The target is the adhesin AIDA-I from Brucella, and the sequence used here may represent a single domain of it.

Target sequence: MLKNNPYGASTSGLVVQGADNLVLSGVLSDVGRLTKNGSGTLTLTADNTYTGGTVFAGGVVSVDKEVRLGGGDLTFNGGTLQVTGTSWTSTNWAVSLQAGGGTFDIEDAANNFAVTQGVAGAGGLTKSGSGTLTLSGANSYTGERRCLRAR

The site is a set of β-strands and their adjoining loops, engaged by a minibinder of 91 residues.

Starting design: RRLAPLAADADNVVAEVTLSRLGDVTTLDIEPSSADTLVVDIEKLGANEFLLEVRVEGATAWVPVYLTLEDDEDDGRERATQRVAVPRAAQ

Modelled complex:
């Protein structure tokens, strides 16, 4: 088992939870990984610099740009990534769907959001919102695909 | 359990801010007394010391919340909890 200082471990990070809506407006720079849990909506408005990825375990994480999510892969286990506006239209980060699955909420009808790397994992994928989700990678996820709004 | 505003003070949201840590993972939980959206900046000041700045969305006044994590003897988790009154927007 490898252990790092408080900021450097692969398991280090910040968990934000709770049932209420919250905006984080400060830069998250000392966070290895961000995990969102609980039923509330977390809105990120800073250019964040963490690189351990983001875990969507419950509720909604709402962003209008890729840089809000720092760097690193997207992991879903029951949560929702909401993409607002039209400034962010594609990602080449890896997407992993754990057993709880994941939702992409493409909120703006003018956004055709592309996931260009393959989507993998045991969970299902749900698309919601008025926009479009396009999967153009080699996908290997084994859960159900559900689309609340067809493309 | 029920949420209620502190006192009859309609000018403030009361928030209970809890920061806890187990190992190298820190958890933030904020419970406002109303459905108002809170805006939070979080900064680590030292190994166990954090500054949160909190305002109501739409308001201009930031309220500082200084938190020092201390051991909870029952589970090895470190935690700090504060209740703060946060002004709403004037209009």
């Amino acid at each position: 088992m490898l252990k790092n200082n408080p900021y450097g471990a692969s398991t280090s990070g910040l968990v934000v939870q709770g049932a209420d809506n919250l905006v984080l407006s400060g830069v998250l720079s000392d966070v290895g990984r961000l995990t969102k849990n609980g039923s509330g909506t977390l809105t990120l408005t800073a250019d964040n610099t963490y690189t351990g990825g983001t875990v969507f375990a419950g509720g909604v994480v709402s962003v209008d740009k890729e840089v809000r999510l720092g760097g690193g892969d997207l992991t879903f286990n029951g949560g929702t990534l909401q993409v607002t506006g039209t400034s962010w239209t594609s990602t080449n980060w890896a997407v992993s769907l754990q057993a709880g699955g994941g939702t992409f909420d493409i909120e703006d009808a003018a956004n055709n959001f592309a996931v260009t790397q393959g989507v993998a994992g045991a969970g299902g994928l749900t698309k919601s919102g008025s926009g479009t989700l396009t999967l153009s990678g080699a996908n290997s996820y084994t859960g159900e695909r559900r689309c609340l709004r067809a493309r | 359990r029920r949420l209620a505003p502190l006192a009859a003070d309609a000018d403030n949201v009361v928030a209970e801010v809890t920061l806890s840590r187990l190992g190298d993972v820190t958890t933030l939980d904020i419970e406002p007394s109303s459905a108002d959206t809170l805006v939070v900046d979080i900064e680590k000041l030292g190994a166990n010391e954090f500054l949160l700045e909190v305002r109501v969305e739409g308001a201009t006044a930031w309220v500082p919340v200084y938190l020092t994590l201390e051991d909870d003897e029952d589970d090895g988790r470190e935690r700090a909890t504060q209740r703060v009154a946060v002004p709403r927007a004037a209009q």

Nothing here is measured in the laboratory: both the structures and the verdict on each edit are computed predictions.

The starting interface rests on backbone pairing. In the binder's second strand, T26 and L28 hydrogen-bond along target G13, V15 and Q17. In its third strand, L38 and V40 pair with target V23 and S25. Side chains add packing against target L14, L22 and L24. Each step edits the best design so far, called the incumbent, and is judged against it.

## Step 1: K44Y

The predicted effect of K44Y on binding is roughly neutral. The lysine, in the binder's third strand, only grazes target D30, whereas the tyrosine lies against target Y7. Binder T37 also gains contact with target L22. The new packing brings no clear advantage, and the starting design remains the incumbent.

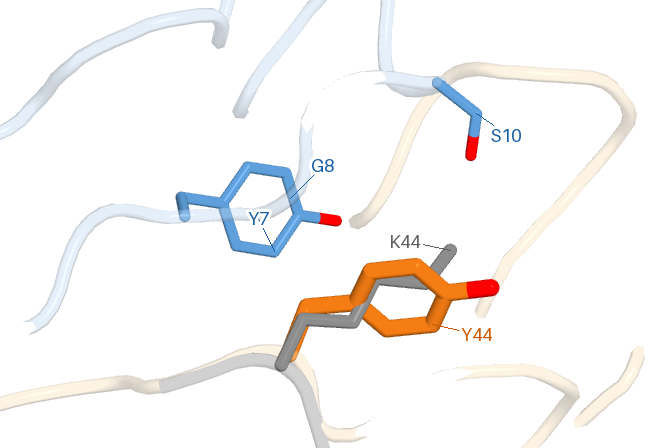
K44Y near target Y7, G8 and S10, with the old binder laid onto the new pose, the old side chain in gray, the new in orange and target residues in blue. Each close-up shows one of several predicted models, with close polar atoms joined by dashes; the description keeps to bonds found in a majority of the models.

## Step 2: E43R

Per the model, E43R probably lowers affinity sharply. Neither side chain at this third-strand position holds a contact with the target. Elsewhere, binder D41 loses its hydrogen bonds to target S25 and G26, and binder E31 comes near the like charge of target D20. The harm therefore seems indirect, and the edit is dropped.

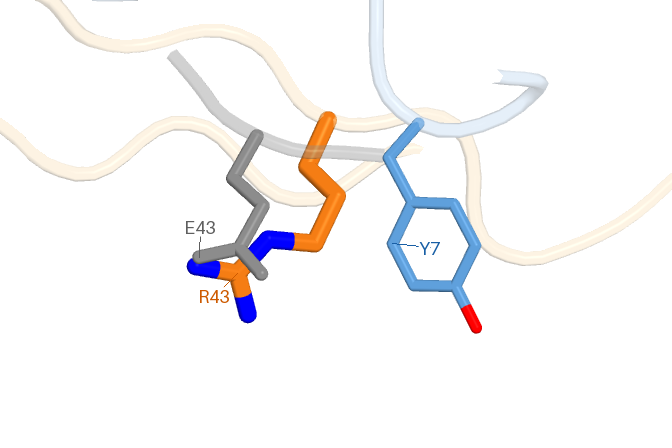
E43R, shown with target Y7.

## Step 3: T26I

Between T26I and the incumbent, predicted binding strongly favors the incumbent. Binder T26 pairs with the backbone of target G13 and V15 and rests against L14, but the variant cannot be placed reliably. Isoleucine keeps the branched shape of threonine, so the missing hydroxyl or the added bulk may be responsible.

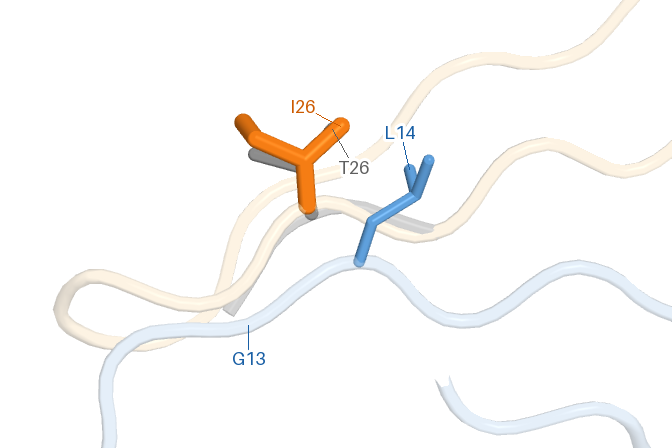
T26I beside target G13 and L14.

## Step 4: L38F

Given L38F, the binder is expected to bind much less well. L38 hydrogen-bonds through its backbone to target V23, and with phenylalanine there the model finds no dependable arrangement of the complex. A rigid ring may fit poorly at this end of the third strand. Leucine stays.

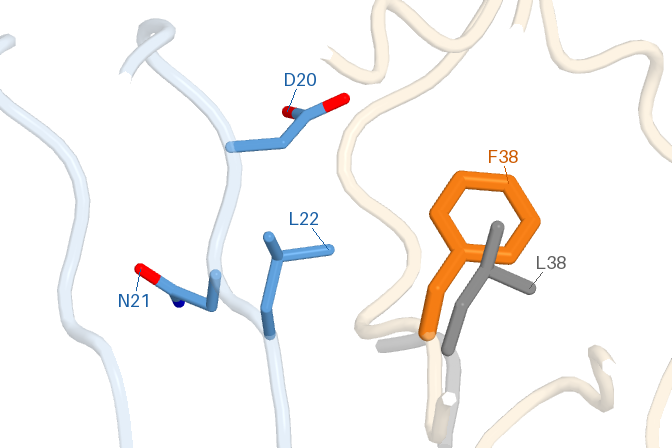
L38F with target D20, N21 and L22.

## Step 5: V25I and L28R

The computed call for V25I with L28R is that binding falls steeply. In the incumbent's second strand, V25 brushes target G13 and V15, while L28 pairs with target V15 and Q17. The variant's placement is uncertain. A long, charged residue could disturb the paired strand, but neither edit can be blamed separately, and both are discarded.

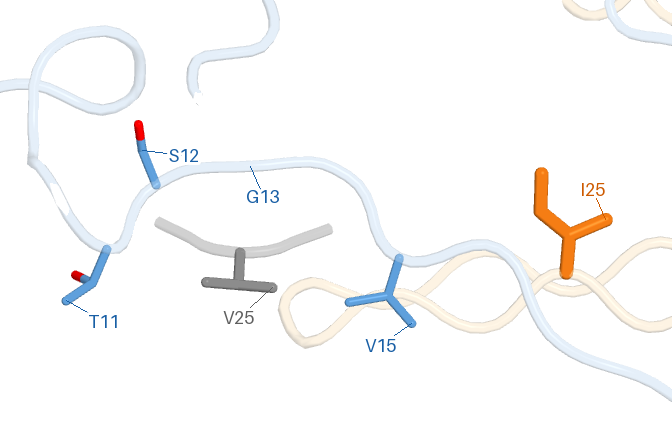
V25I near target T11, S12, G13 and V15, with the variant laid onto the earlier design's pose.

## Step 6: D41S and K44F

With D41S and K44F, the modelled binder appears to hold the target more tightly. Serine at position 41 gives up the aspartate's hydrogen bonds to target S25 and G26. Further along the third strand, phenylalanine replaces the lysine's glancing contact at target D30 with packing against target T11 and V31. Binder D24 also gains backbone hydrogen bonds to target T11 and S12, and binder V25 settles against target G13.

A nonpolar ring plausibly suits the methyl groups of threonine and valine, although this step alone cannot divide the credit. Both edits enter the incumbent.

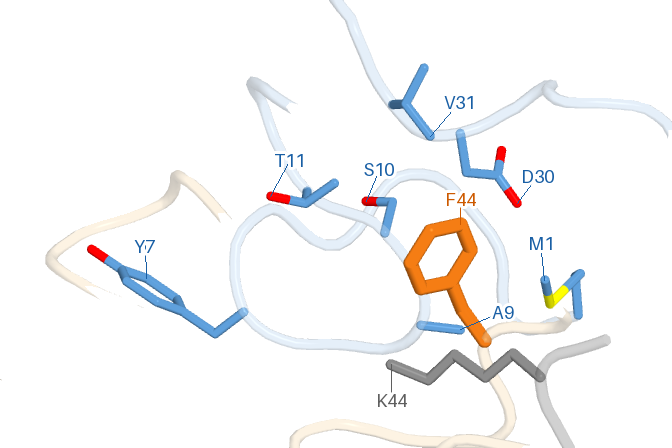
K44F among target A9, S10, T11, D30 and V31.

## Step 7: F44Y

The effect of F44Y on predicted binding is strongly detrimental. Phenylalanine sits against target T11 and V31, whereas tyrosine keeps no lasting contact with the target. The residues differ only by a hydroxyl, which may be costly to bury here without a hydrogen-bonding partner. F44 is retained.

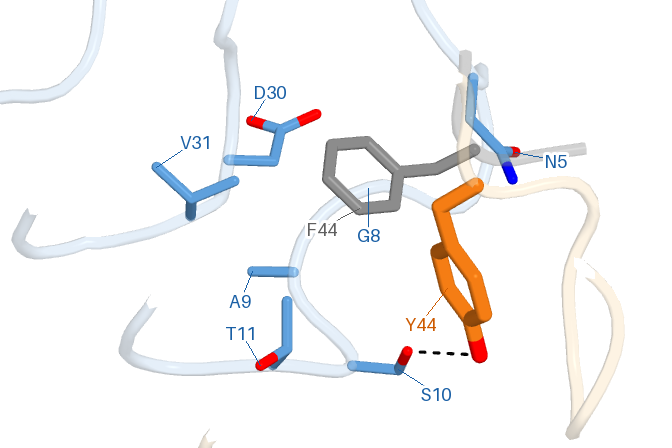
F44Y with target A9, S10, T11, D30 and V31.

## Step 8: A47Q

According to the model, A47Q probably weakens affinity a great deal. The alanine, in a binder loop, lightly touches target Y7, G8 and A9, and glutamine finds no stable partner. Binder D24 loses its bond to target T11, while binder V25 and F44 lose their packing on target G13 and V31, respectively. The larger residue may displace this part of the interface, and it is not kept.

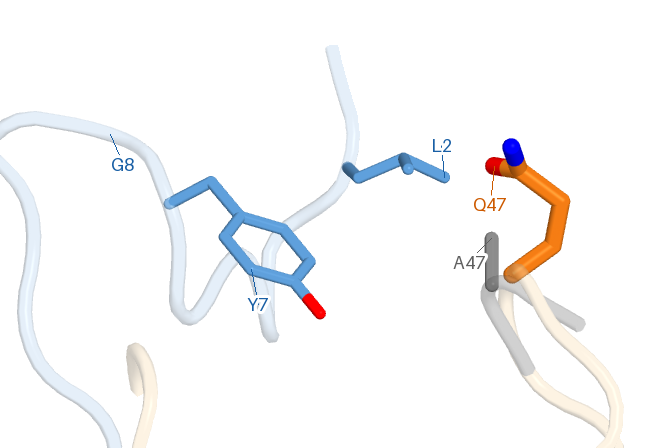
A47Q near target L2, Y7 and G8.

## Step 9: T26I

Set against the present incumbent, T26I is at a large disadvantage in predicted binding. Isoleucine preserves the pairing with target G13 and V15 and the contact with L14. However, the hydrogen bonds that binder T26 now makes to target T11 disappear, as does the one from binder D24. New contacts from binder I42 and F44 to target L2 do not compensate. This suggests a role for the threonine hydroxyl, and T26 stays.

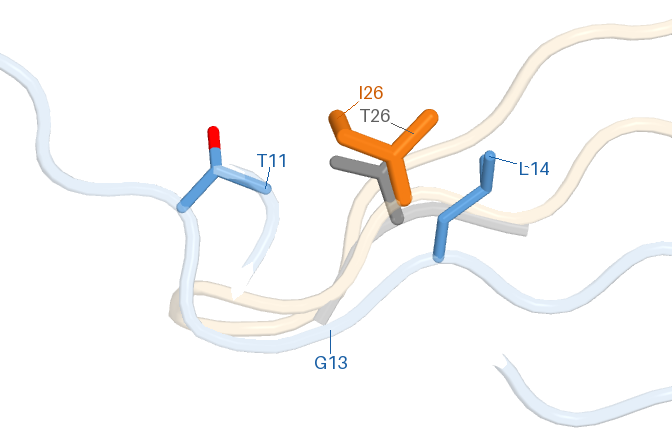
T26I beside target T11, G13 and L14.

## Step 10: I30F

If the binder receives I30F, it is predicted to bind far worse. I30, in the second strand, nestles against target L22, and the variant has no trustworthy pose. Since both residues are hydrophobic, size or shape is the likelier difficulty. The incumbent is unchanged.

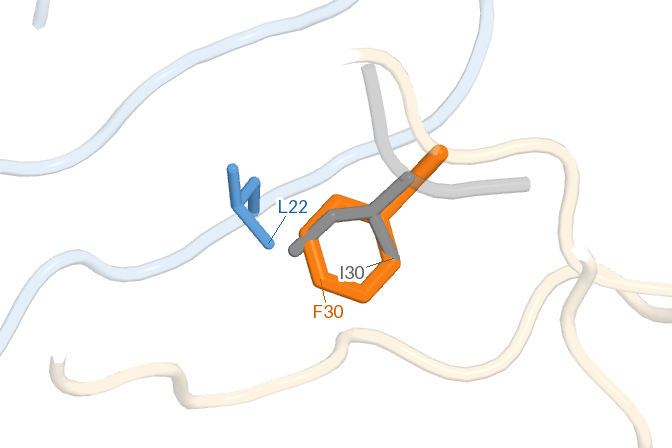
I30F next to target L22.

## Step 11: F44K

For F44K, the prediction is that binding goes down. The restored lysine does not reproduce the ring's packing on target T11 and V31. Binder D24 loses its bond to target T11 and binder V25 its contact with target G13, though binder T37 gains target L22.

Because this variant is the starting design with D41S alone, it shows that phenylalanine contributes to the advantage predicted in step 6. F44 remains.

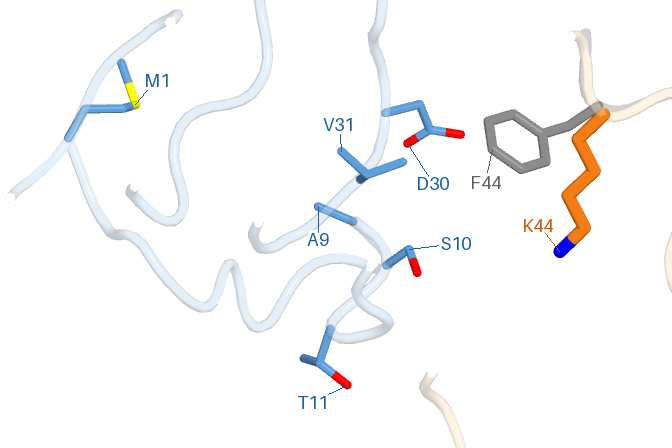
F44K among target A9, S10, T11, D30 and V31.

## Step 12: E43R

With E43R, the binder appears in the computed complex to bind more tightly, and the edit is carried forward. Neither glutamate nor arginine engages the target steadily, so the contacts do not explain the gain. The same edit is strongly unfavorable in step 2, before D41S and K44F are present, which shows how much a substitution can depend on its background.

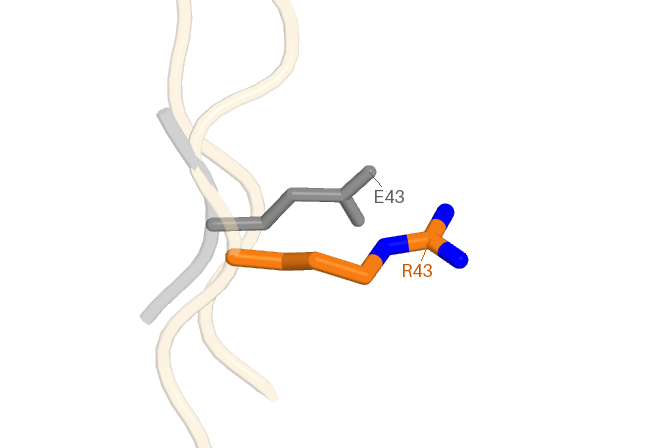
E43R, with no target residue close enough to be drawn.

## Step 13: F44Y

The computed effect of F44Y on binding, now with R43 alongside, is again severely detrimental. The incumbent's phenylalanine rests on target V31, while the tyrosine variant cannot be positioned with confidence. The repeat supports the inference that a hydroxyl is unwelcome where this ring sits, and the edit is rejected.

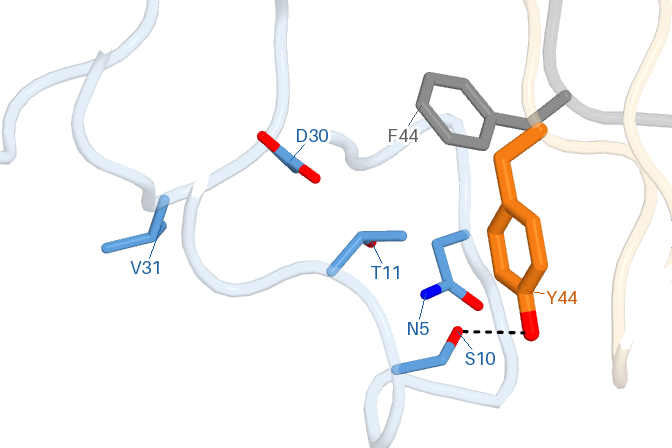
F44Y with target N5, S10, T11, D30 and V31.

## Step 14: T37L and L38M

Per the model, T37L and L38M together probably reduce affinity greatly. Binder T37, in the loop before the third strand, lies against target N21 and L22, and binder L38 pairs with target V23. No reliable pose emerges for the variant, so its contacts cannot show which edit is responsible. The pair is set aside.

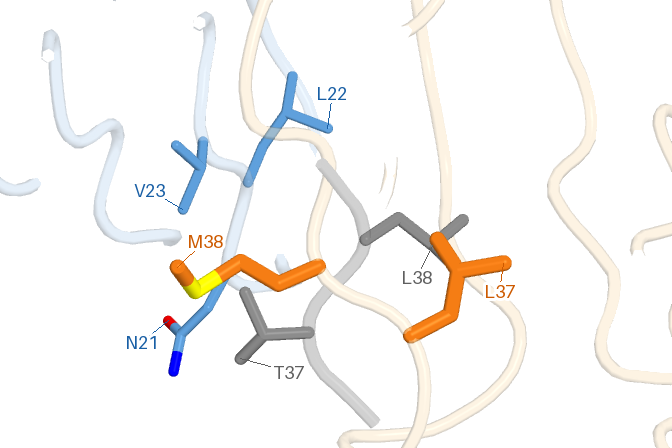
T37L and L38M near target N21, L22 and V23, with the variant laid onto the earlier design's pose.

## Step 15: S41L

Comparing S41L with the incumbent gives the incumbent a wide lead in predicted binding. Serine only skims target S25 and G26. Leucine presses against G26, and binder I42 gains contact with target L24. Added packing is thus no guarantee of improvement, and these contacts leave the loss unexplained. S41 is kept.

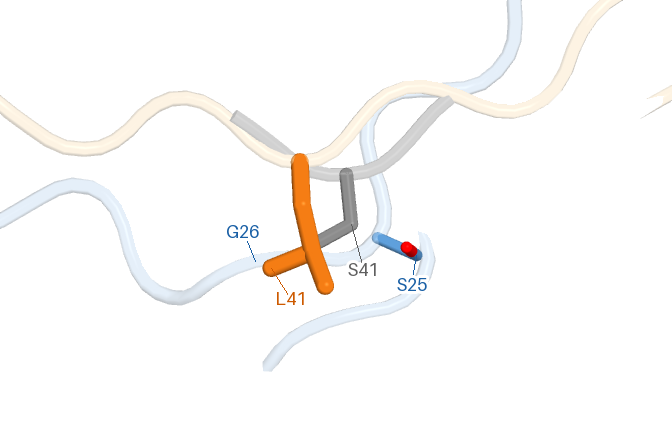
S41L beside target S25 and G26.

## Step 16: E31V and F44V

Given E31V and F44V, the binder is expected to bind far more weakly. In the incumbent, E31 of the second strand scarcely meets target D20, and F44 lies against target V31. The variant has no convincing placement. Valine may be too short to stand in for the ring, but the edits are not tested apart, and neither is adopted.

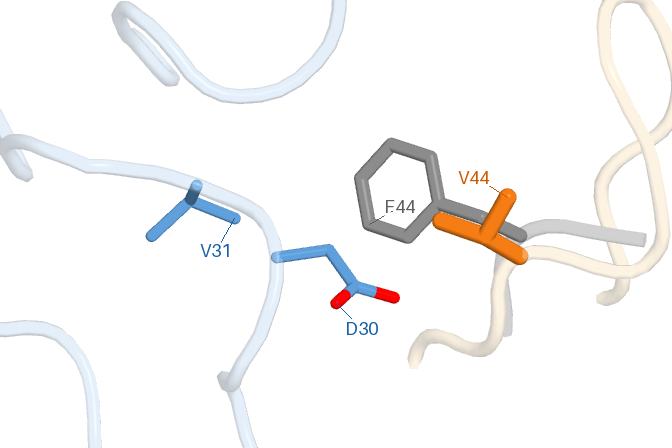
F44V near target D30 and V31, with the variant laid onto the earlier design's pose.

## Step 17: L38M

The model's call for L38M alone is that binding goes up, and the edit joins the incumbent. Methionine maintains the backbone pairing with target V23, and binder V40 gains a further backbone hydrogen bond to target S25. A flexible, unbranched side chain may let the strand seat better than leucine or phenylalanine does. The result also points to T37L as the liability in step 14, at least in combination with M38.

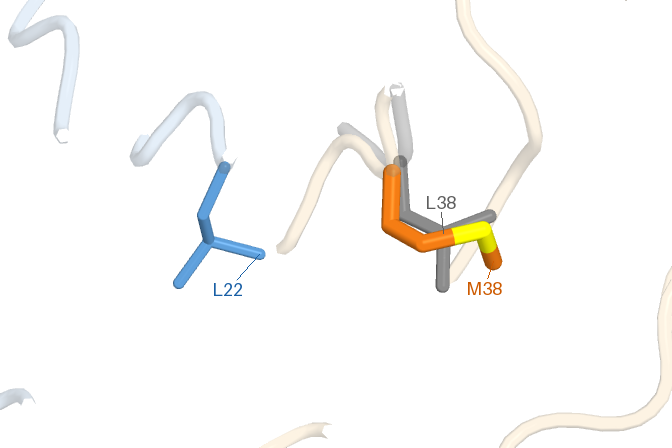
L38M next to target L22.

## Step 18: D29L and I42K

With D29L and I42K, the modelled binder appears to bind much less tightly. Position 29, in the second strand, contacts target Q17 with either side chain. In the third strand, isoleucine lightly touches target L24 and L28, whereas lysine makes faint contact with target L14, G26, V27, L28 and D30. Binder T37 also loses its packing on target L22. A charge near this largely nonpolar surface could be the cause, though D29L cannot be excluded. Both edits are dropped.

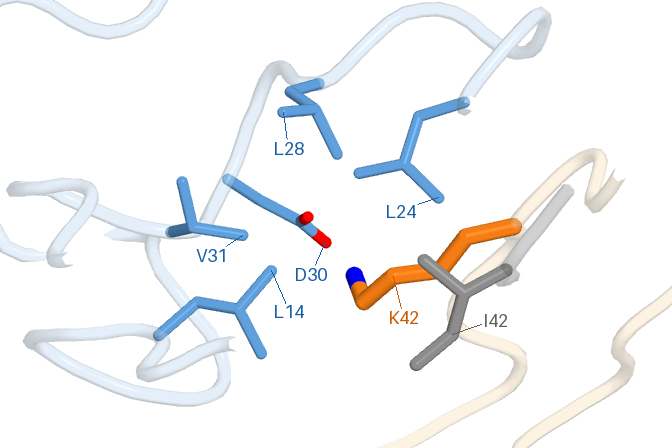
I42K among target L14, L24, L28, D30 and V31.

## The resulting design and what the predictions favor

The best design carries D41S, K44F, E43R and L38M, and it is predicted to bind far better than the starting design, with a confidently modelled interface.

Final design: RRLAPLAADADNVVAEVTLSRLGDVTTLDIEPSSADTMVVSIRFLGANEFLLEVRVEGATAWVPVYLTLEDDEDDGRERATQRVAVPRAAQ

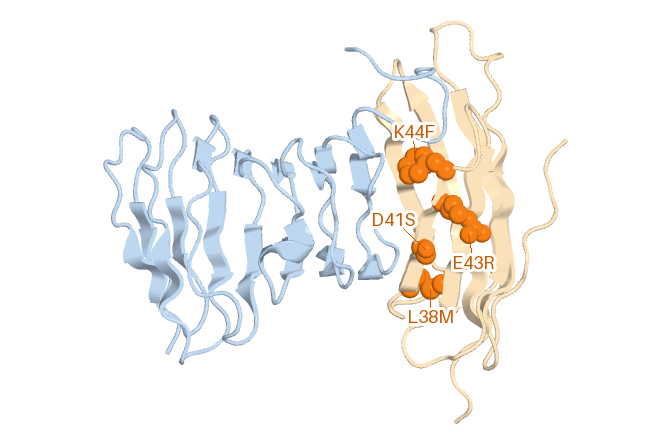
The whole final complex, with the target in pale blue, the binder in pale orange and the side chains that differ from the start as orange spheres.

The predictions favor a binder that preserves backbone pairing along both strands: binder T26 and L28 with target G13, V15 and Q17, and binder M38 and V40 with target V23 and S25. Near target T11 and S12, they favor short polar side chains, with binder D24 and T26 supplying hydrogen bonds. Around target L22, they favor moderate size, with isoleucine at binder position 30, threonine at 37 and flexible methionine at 38. Binder position 44 does best with phenylalanine, whose nonpolar ring covers target A9, T11 and V31. Serine is preferred to leucine at binder position 41, and arginine at 43 helps only in the background containing S41 and F44.

On the binder, the predictions argue against phenylalanine at 30 or 38, isoleucine at 26, leucine at 37, glutamine in place of the small A47, and tyrosine or lysine in place of F44. Positive charges at 28 and 42 are also suspect, although each is tested only alongside another edit.